# Substitution by substitution: a nanobody against SdhE

The target was the FAD assembly factor SdhE from Alphaproteobacteria.

Target sequence: MKNNNYKQKLIKKLKYRSIYSGSKESDFILSNFAKKNLNNLSISELESYEKFLTLGDVNIWNWVSKNETTPFFEDQNYVKFILLMRNN

Starting nanobody, numbered sequentially rather than by an antibody scheme: QVQLVESGGGLVRPGGSLRLSCAASGSTFNIAVTGWYRQAPGKQRELVARIFSGGATYYADSVKGRFTISRDNAKNAVYLQMNSLKPEDTAVYYCNALQLTNTVLDYWGQGTQVTVSS

In silico complex, binder last:
């Protein structure tokens, strides 16, 4: 069973990954999202965010900055993350 | 709160057409994404089509060229035009909406049955 200690370690890791994502543009988007949202995500949503970050900072920047261009995502959390990032 | 009500399901022969409707009511501001999902007996629910408030549409490969999602903003309604229906399209079809506030709220309708059978 995953516990609060696991969740807090995951949040710390993902905040760090969000700040050091690889480009100035993606760093801004991802760090802002992480600051506003990661503490409020469930463990399942945090694990989805971890996988989302592996899709690459260039791809993420393009999806967030281009309102109508995303691939077909089976994980609806990815759509939710992009929507929240676009709203910021 | 948003309520979603699907309609337009039914029994149709292979090659036939149906048009599903999803009417949204309640506090419907900032609905950013509406989509159609389906679930056949014994299978996991799968995404069929999605439309963003800006007009972009996305389709599962199994329905491309046969299904069209569209939106009528005046009626707060989203439609799924289903042409060239096949037995494998038989499922309960669910409407889903994502409402953007300071978070994302997720709403589901009760579903409408589509049966494609000779």
């Amino acid at each position: 069973m995953k516990n609060n200690n696991y969740k807090q370690k995951l949040i710390k890791k993902l905040k760090y990954r969000s700040i050091y994502s690889g480009s100035k543009e993606s760093d801004f988007i991802l760090s802002n999202f992480a600051k506003k949202n990661l503490n409020n995500l469930s463990i399942s949503e945090l694990e989805s965010y971890e996988k989302f970050l592996t899709l690459g900072d260039v791809n993420i920047w393009n999806w967030v900055s281009k309102n109508e261009t995303t691939p077909f995502f089976e994980d609806q959390n990815y759509v939710k993350f992009i929507l929240l990032m676009r709203n910021n | 709160q948003v309520q979603l009500v699907e309609s337009g399901g039914g029994l149709v022969r292979p090659g036939g057409s149906l048009r599903l409707s999803c009417a949204a009511s309640g506090s419907t501001f900032n609905i950013a994404v509406t989509g159609w999902y389906r679930q056949a007996p014994g299978k996991q629910r799968e995404l069929v089509a999605r439309i963003f408030s800006g007009g972009a549409t996305y389709y599962a490969d199994s329905v491309k060229g046969r299904f069209t999602i569209s939106r009528d903003n005046a009626k707060n309604a989203v439609y799924l035009q289903m042409n060239s229906l096949k037995p494998e399209d038989t499922a309960v079809y669910y409407c889903n909406a994502l409402q953007l506030t300071n978070t994302v709220l997720d709403y589901w309708g009760q579903g409408t049955q589509v049966t494609v059978s000779s």

Nothing here was measured; all structures and effects on binding were predicted by a model.

## 1. V104→F

In the starting nanobody, V104 of CDR3 rested against the target's K80 and L84. With phenylalanine in its place, predicted affinity fell, and the starting design remained the current lead. The variant could not be placed on the target with confidence, so its contacts offered no explanation. The ring may have been too large for a space that suited valine.

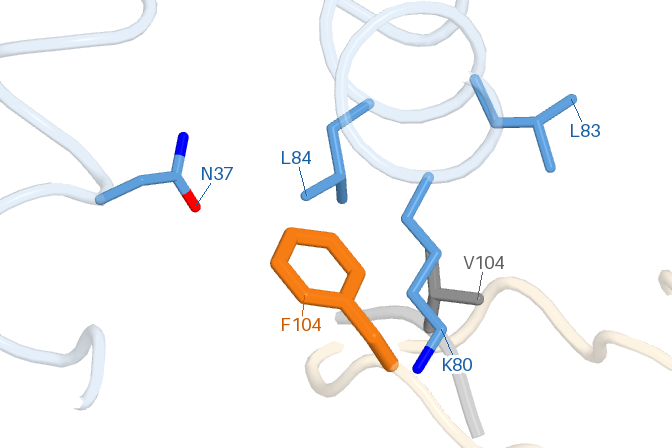
V104→F laid onto the earlier pose, with the old side chain in gray, the new one in orange and target residues N37, K80, L83 and L84 in blue. The close-ups each come from a single predicted structure, whose polar contacts are dashed; only those that persist from model to model count as bonds in the text.

## 2. Y58→G

Y58 in CDR2 lay against target T70 and hydrogen-bonded to both its side chain and its backbone. The glycine variant scored above the starting design and became the current lead.

G58 only grazed target F72, but the binder's R50 and A60 now met that ring, while its V33 lost contact with target L83. Removing the tyrosine probably let the neighboring residues settle closer to F72, which would mean that even a hydrogen-bonded side chain can be in the way.

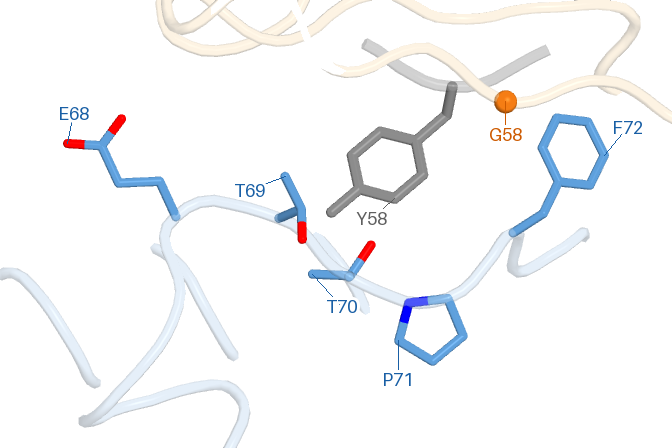
Y58→G beside the target stretch from E68 to F72.

## 3. A56→Q

A56, also in CDR2, scarcely reached target T69. Predicted affinity rose when it became glutamine, and the substitution was carried forward.

Q56 lay against T69 and hydrogen-bonded to the backbone of target T70, suggesting that a longer polar side chain bridged a gap alanine could not. Elsewhere, binder R50 traded its contact with target F72 for a hydrogen bond to the F73 backbone. Binder A60 also left F72, and L100 reached target L83.

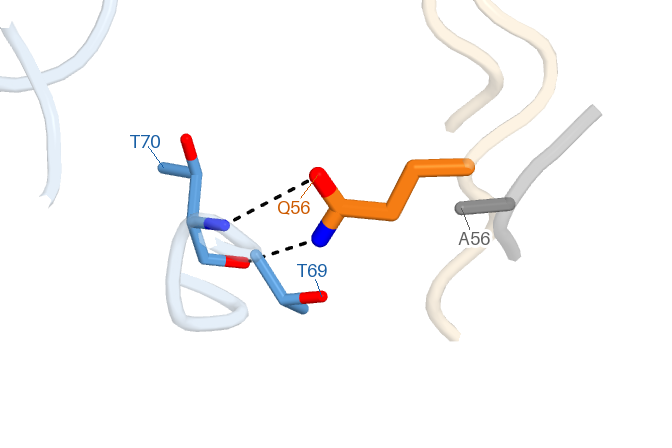
A56→Q with target residues T69 and T70.

## 4. L98→W

L98 in CDR3 sat against a target helix, touching Q76, K80 and L83. With tryptophan there, the design scored below the current lead.

W98 kept those contacts and added target V79, but the binder's Y37, R50 and Q56 lost their hydrogen bonds to target Q76, F73 and T70, respectively. The bulky ring likely nudged the partners out of alignment, gaining local contact at a cost elsewhere.

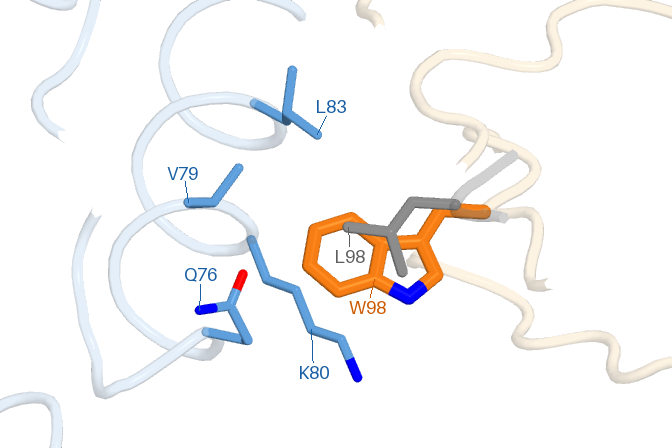
L98→W with target residues Q76, V79, K80 and L83.

## 5. Q56→G

Glycine replaced the binder's Q56, which had touched target T69 and bonded to the T70 backbone. Predicted affinity fell, so glutamine stayed.

G56 merely brushed target E68 and T69. Binder R50 moved its hydrogen bond from the target's F73 backbone to that of T70, and binder F52 and A60 found new contacts on the same loop. These apparently did not make up for the reach of glutamine.

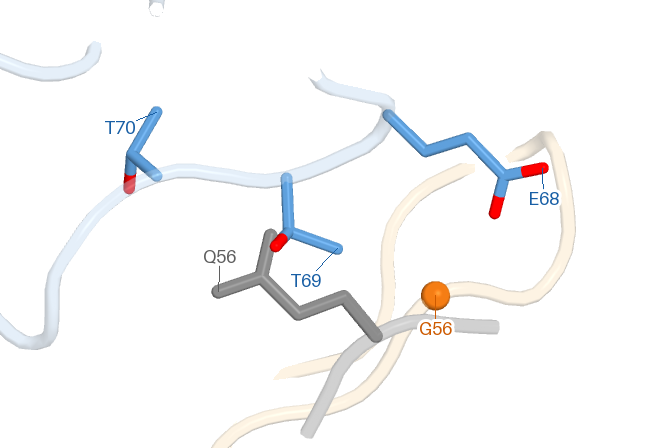
Q56→G with target residues E68, T69 and T70.

## 6. A32→Y

The small side chain of A32 in CDR1 leaned on target L83. Substituting tyrosine sent predicted affinity sharply down.

Y32 still touched L83, and binder L98 gained target V79, but binder L100 lost its own contact with L83. One plausible reading is that the tyrosine crowded a patch that alanine had shared with CDR3.

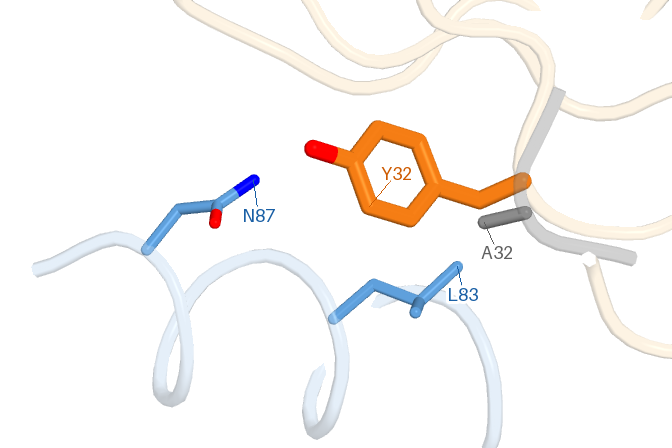
A32→Y with target residues L83 and N87.

## 7. Y59→F

Y59 in CDR2 had only a glancing contact with target F72, and phenylalanine removed just its hydroxyl group. The variant scored about level with the current lead and was not kept. F59 was equally peripheral, suggesting that the hydroxyl did little at the interface.

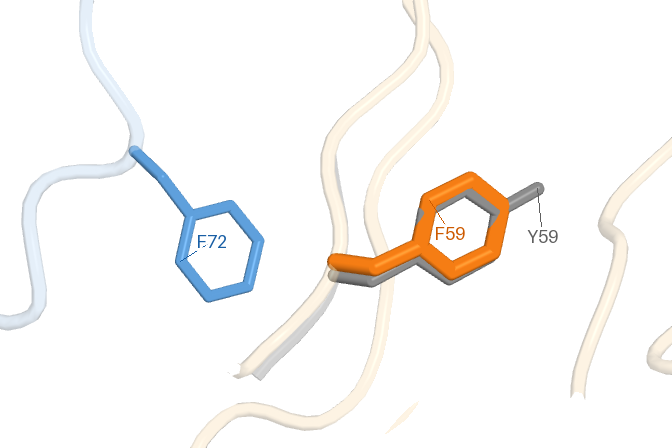
Y59→F near target F72.

## 8. L100→F

L100 in CDR3 touched both L83 and N87 of the target. The phenylalanine variant scored far below the current lead.

F100 retained only N87. The backbone of binder T101 also lost its hydrogen bond to N87, and binder V104 came away from target K80. A flat, rigid ring probably could not fit where the branched leucine had, and so displaced the surrounding loop.

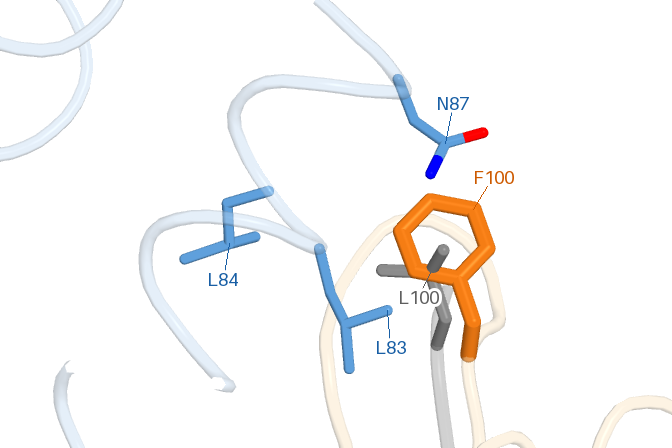
L100→F with target residues L83, L84 and N87.

## 9. F52→D/Y59→R

This variant put charges at two CDR2 positions: F52, which rested on target V79, and Y59, which skimmed target F72. Predicted affinity fell steeply.

D52 made no stable contact, and R59 stayed on the fringe. Binder R50 gained a hydrogen bond to target T70, but both it and Q56 lost their bonds to the target backbone. Placing a carboxylate by a hydrophobic valine seemed the likelier problem, although the two substitutions were not tested separately.

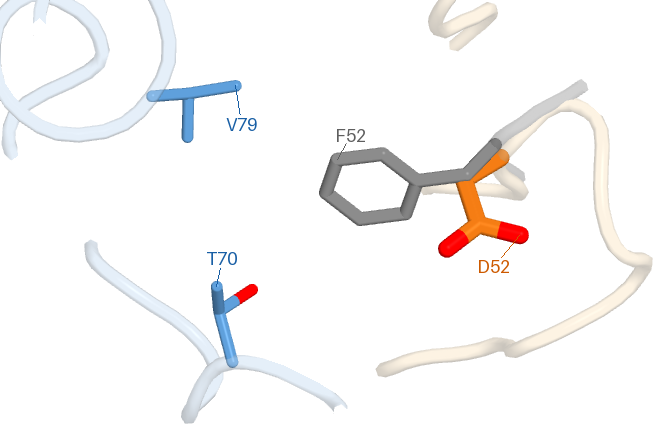
F52→D with target residues T70 and V79.

## 10. R50→E

R50 in CDR2 hydrogen-bonded to the backbone of target F73, and glutamate reversed its charge. The result scored far below the current lead.

The nanobody adopted a different pose, in which E50 formed a salt bridge with target K15. A carboxylate cannot donate hydrogen bonds as arginine does, which may have undermined the original arrangement. The new salt bridge was evidently no substitute.

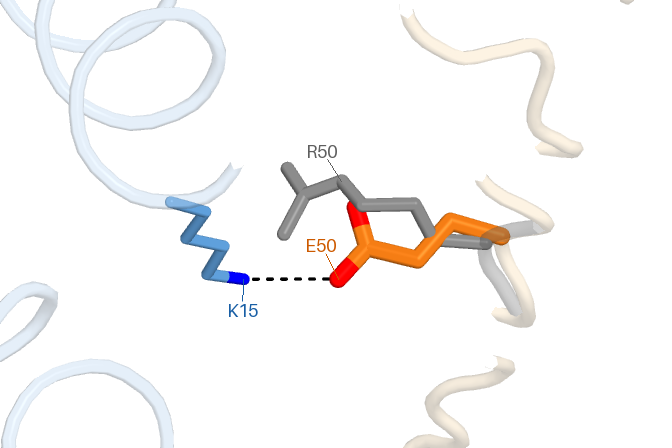
R50→E with target K15, showing the earlier binder laid onto the new pose.

## 11. Y59→W/N102→R

Both binder positions lay at the rim, Y59 just reaching target F72 and N102 in CDR3 just reaching target L84. With tryptophan and arginine installed, predicted affinity fell.

Neither larger side chain engaged the target any further, while binder Q56 lost its contact with target T69 and its bond to the T70 backbone. That indirect loss may have been the cost, but it could not be assigned to either substitution.

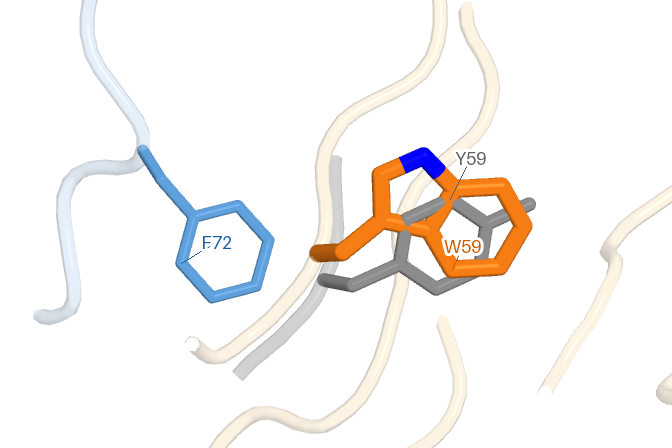
Y59→W near target F72.

## 12. L98→V/T101→I

Two CDR3 residues changed together: L98, which contacted target Q76, K80 and L83, and T101, whose backbone bonded to target N87. The pair produced a large fall in predicted affinity.

V98 only grazed Q76 and L83, and I101 lacked the bond to N87. Binder Q56 also let go of target T69 and T70. Valine was probably too short to fill the leucine's space, though the isoleucine may have contributed as well.

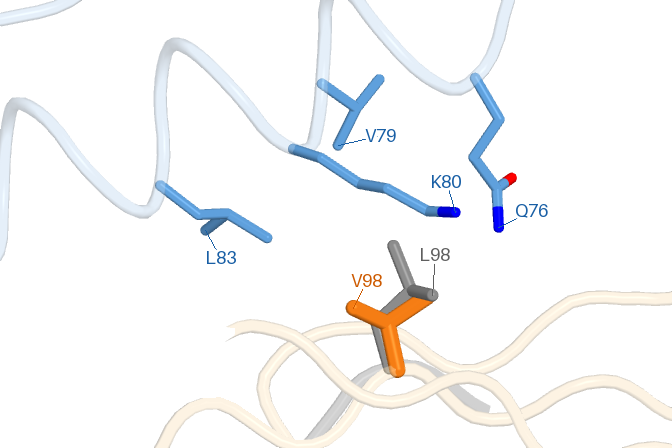
L98→V with target residues Q76, V79, K80 and L83.

## 13. Y59→V/D106→E

Binder Y59 sat at the edge of target F72, while D106 in CDR3 hydrogen-bonded to target Q76 and formed a salt bridge with K80. This variant scored above the current lead, and both substitutions were carried forward.

V59 remained peripheral. E106 still lay against K80 and kept the salt bridge, but gave up the bond to Q76, which gained binder R50 as a partner. The longer acid may have reached the lysine more comfortably, though the smaller residue at 59 could also have helped.

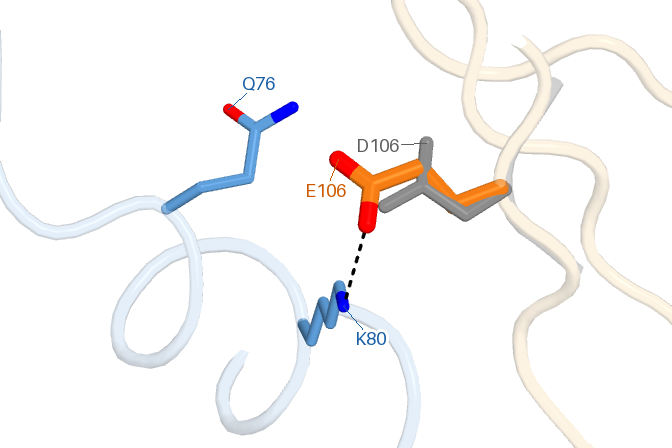
D106→E with target residues Q76 and K80.

## 14. R50→H/V59→K

Binder R50 now bonded to target Q76 as well as the F73 backbone, whereas V59 hardly met target F72. Changing them to histidine and lysine left predicted affinity about unchanged, and the current lead stood.

H50 rested on F72 and still bonded to Q76, and K59 stayed at the margin. Binder Y37 and N96 lost their bonds to Q76, while L47 gained contact with it. Gains and losses may have canceled, with histidine, unlike glutamate, covering part of arginine's role.

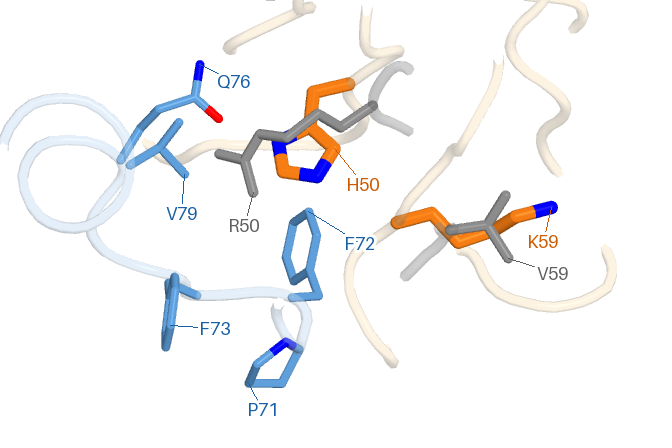
R50→H/V59→K with target residues P71, F72, F73, Q76 and V79.

## 15. L100→Y

Tyrosine took the place of binder L100, which still lay against target L83 and N87. Predicted affinity fell by a wide margin.

Like phenylalanine, Y100 kept N87 but lost L83, and the bond from the binder's T101 backbone to N87 disappeared again. Binder F52 also lost touch with target T70. The shared pattern pointed to a poor fit for aromatic rings at position 100.

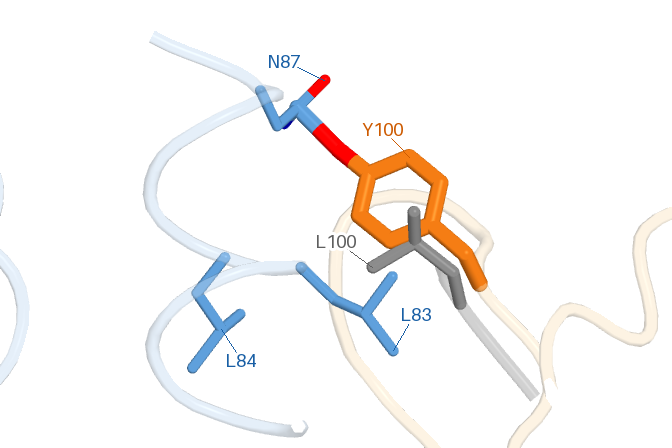
L100→Y with target residues L83, L84 and N87.

## 16. F52→W

In the current lead, F52 of CDR2 contacted target T70 and V79. Enlarging it to tryptophan raised predicted affinity, and this variant took over.

W52 held both contacts and extended to target L83, while the binder's V33 and R50 closed in on V79. The broader ring probably buried more of the hydrophobic surface between the target's loop and helix, a reading consistent with the fall seen in the variant carrying aspartate here.

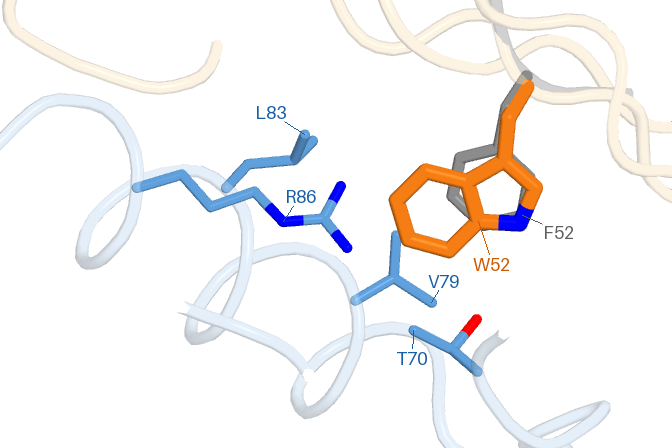
F52→W with target residues T70, V79, L83 and R86.

## 17. N102→S

N102 in CDR3 made only faint contact with target L84 and N87. With serine there, predicted affinity held roughly steady, and asparagine was retained. S102 just brushed L84, so neither small polar residue appeared to contribute much.

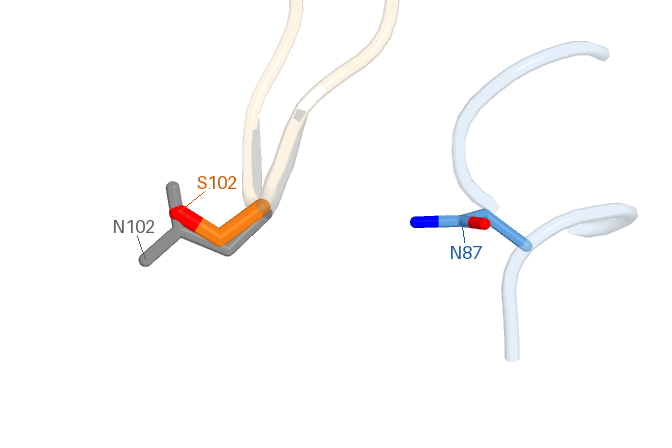
N102→S near target N87.

## 18. G58→K

Binder G58, lying just within reach of target F72, became lysine. The variant scored far below the current lead and had no reliable pose from which to read contacts. Since glycine had also scored above tyrosine, this position probably needed either empty space or glycine's backbone flexibility.

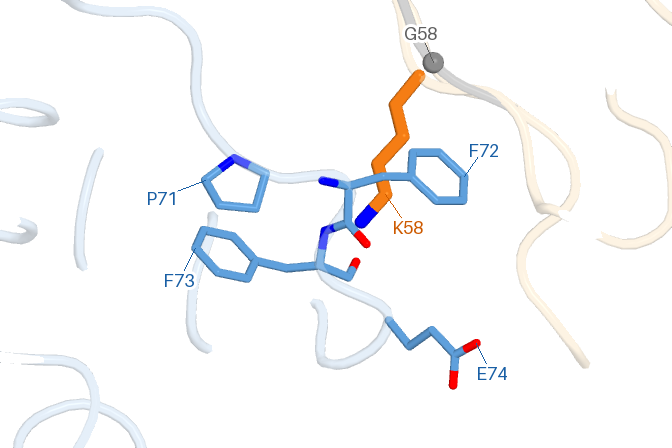
G58→K laid onto the earlier pose, with target residues P71, F72, F73 and E74.

## 19. L98→F/N102→S

Binder L98 by now touched target Q76, V79, K80 and L83, while N102 skirted target L84 and N87. Predicted affinity fell when they became phenylalanine and serine, and neither was kept.

F98 had the same partners as leucine, and S102 stayed marginal. Despite new contacts elsewhere, including binder L47 with target E74, the binder's R50, W52 and V104 lost target V79, L83 and K80, respectively. Because N102→S alone had made little difference, the ring at 98 was the likely cause, perhaps by displacing its neighbors.

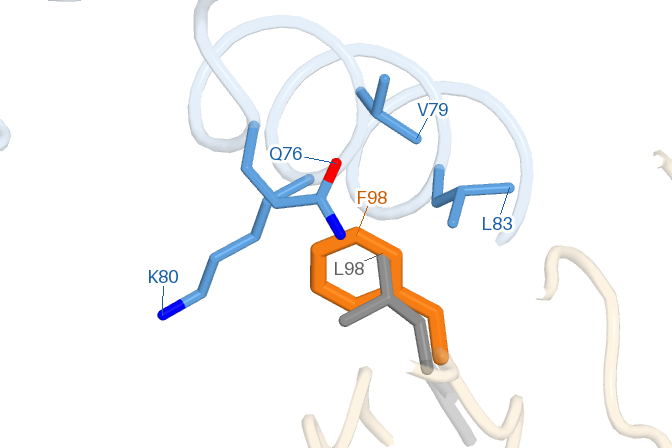
L98→F with target residues Q76, V79, K80 and L83.

## The resulting design

The best design was variant 16, carrying F52→W/A56→Q/Y58→G/Y59→V/D106→E. It scored far above the starting nanobody, and its interface was predicted with confidence.

Final sequence: QVQLVESGGGLVRPGGSLRLSCAASGSTFNIAVTGWYRQAPGKQRELVARIWSGGQTGVADSVKGRFTISRDNAKNAVYLQMNSLKPEDTAVYYCNALQLTNTVLEYWGQGTQVTVSS

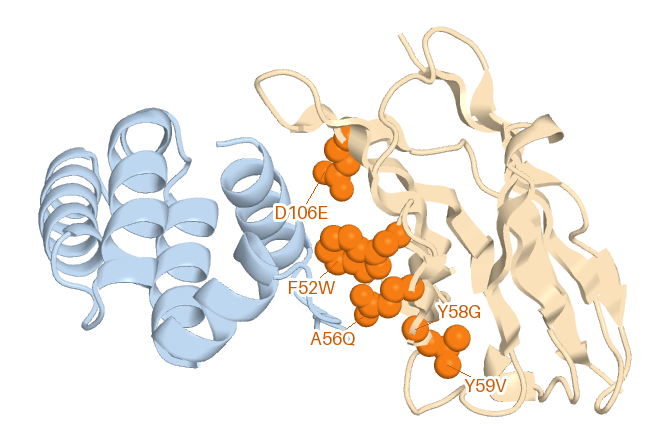
The final complex, with the target in pale blue, the binder in pale orange and the side chains that differ from the start as orange spheres.

## What this target wants from a binder

The predictions favored closely fitted hydrophobic side chains over the target's helical patch of V79, L83 and L84. That meant tryptophan at binder position 52, leucines at 98 and 100, and the compact A32, V33 and V104. Among the positions varied on this patch, only 52 benefited from a larger residue.

Along the target loop from T69 to F73, the favored binder had glutamine at 56 to reach the backbone, glycine at 58, and L47 against target F72. Position 50 seemed to need a hydrogen-bond donor, with arginine retained and histidine tolerated in a paired variant. Binder Y37, R50 and N96 supplied polar partners for target Q76, and the T101 backbone bonded to target N87. An acid at 106 paired with target K80, with glutamate favored in combination with valine at 59.

The predictions argued against aromatic rings at binder positions 32, 98, 100 and 104, a large residue at 58 and an acid at 50. Less directly, paired substitutions counted against an acid at 52 and a shorter side chain at 98. Positions 59 and 102 stayed at the rim in every substitution tried there, and conservative changes to either alone left predicted affinity about where it was.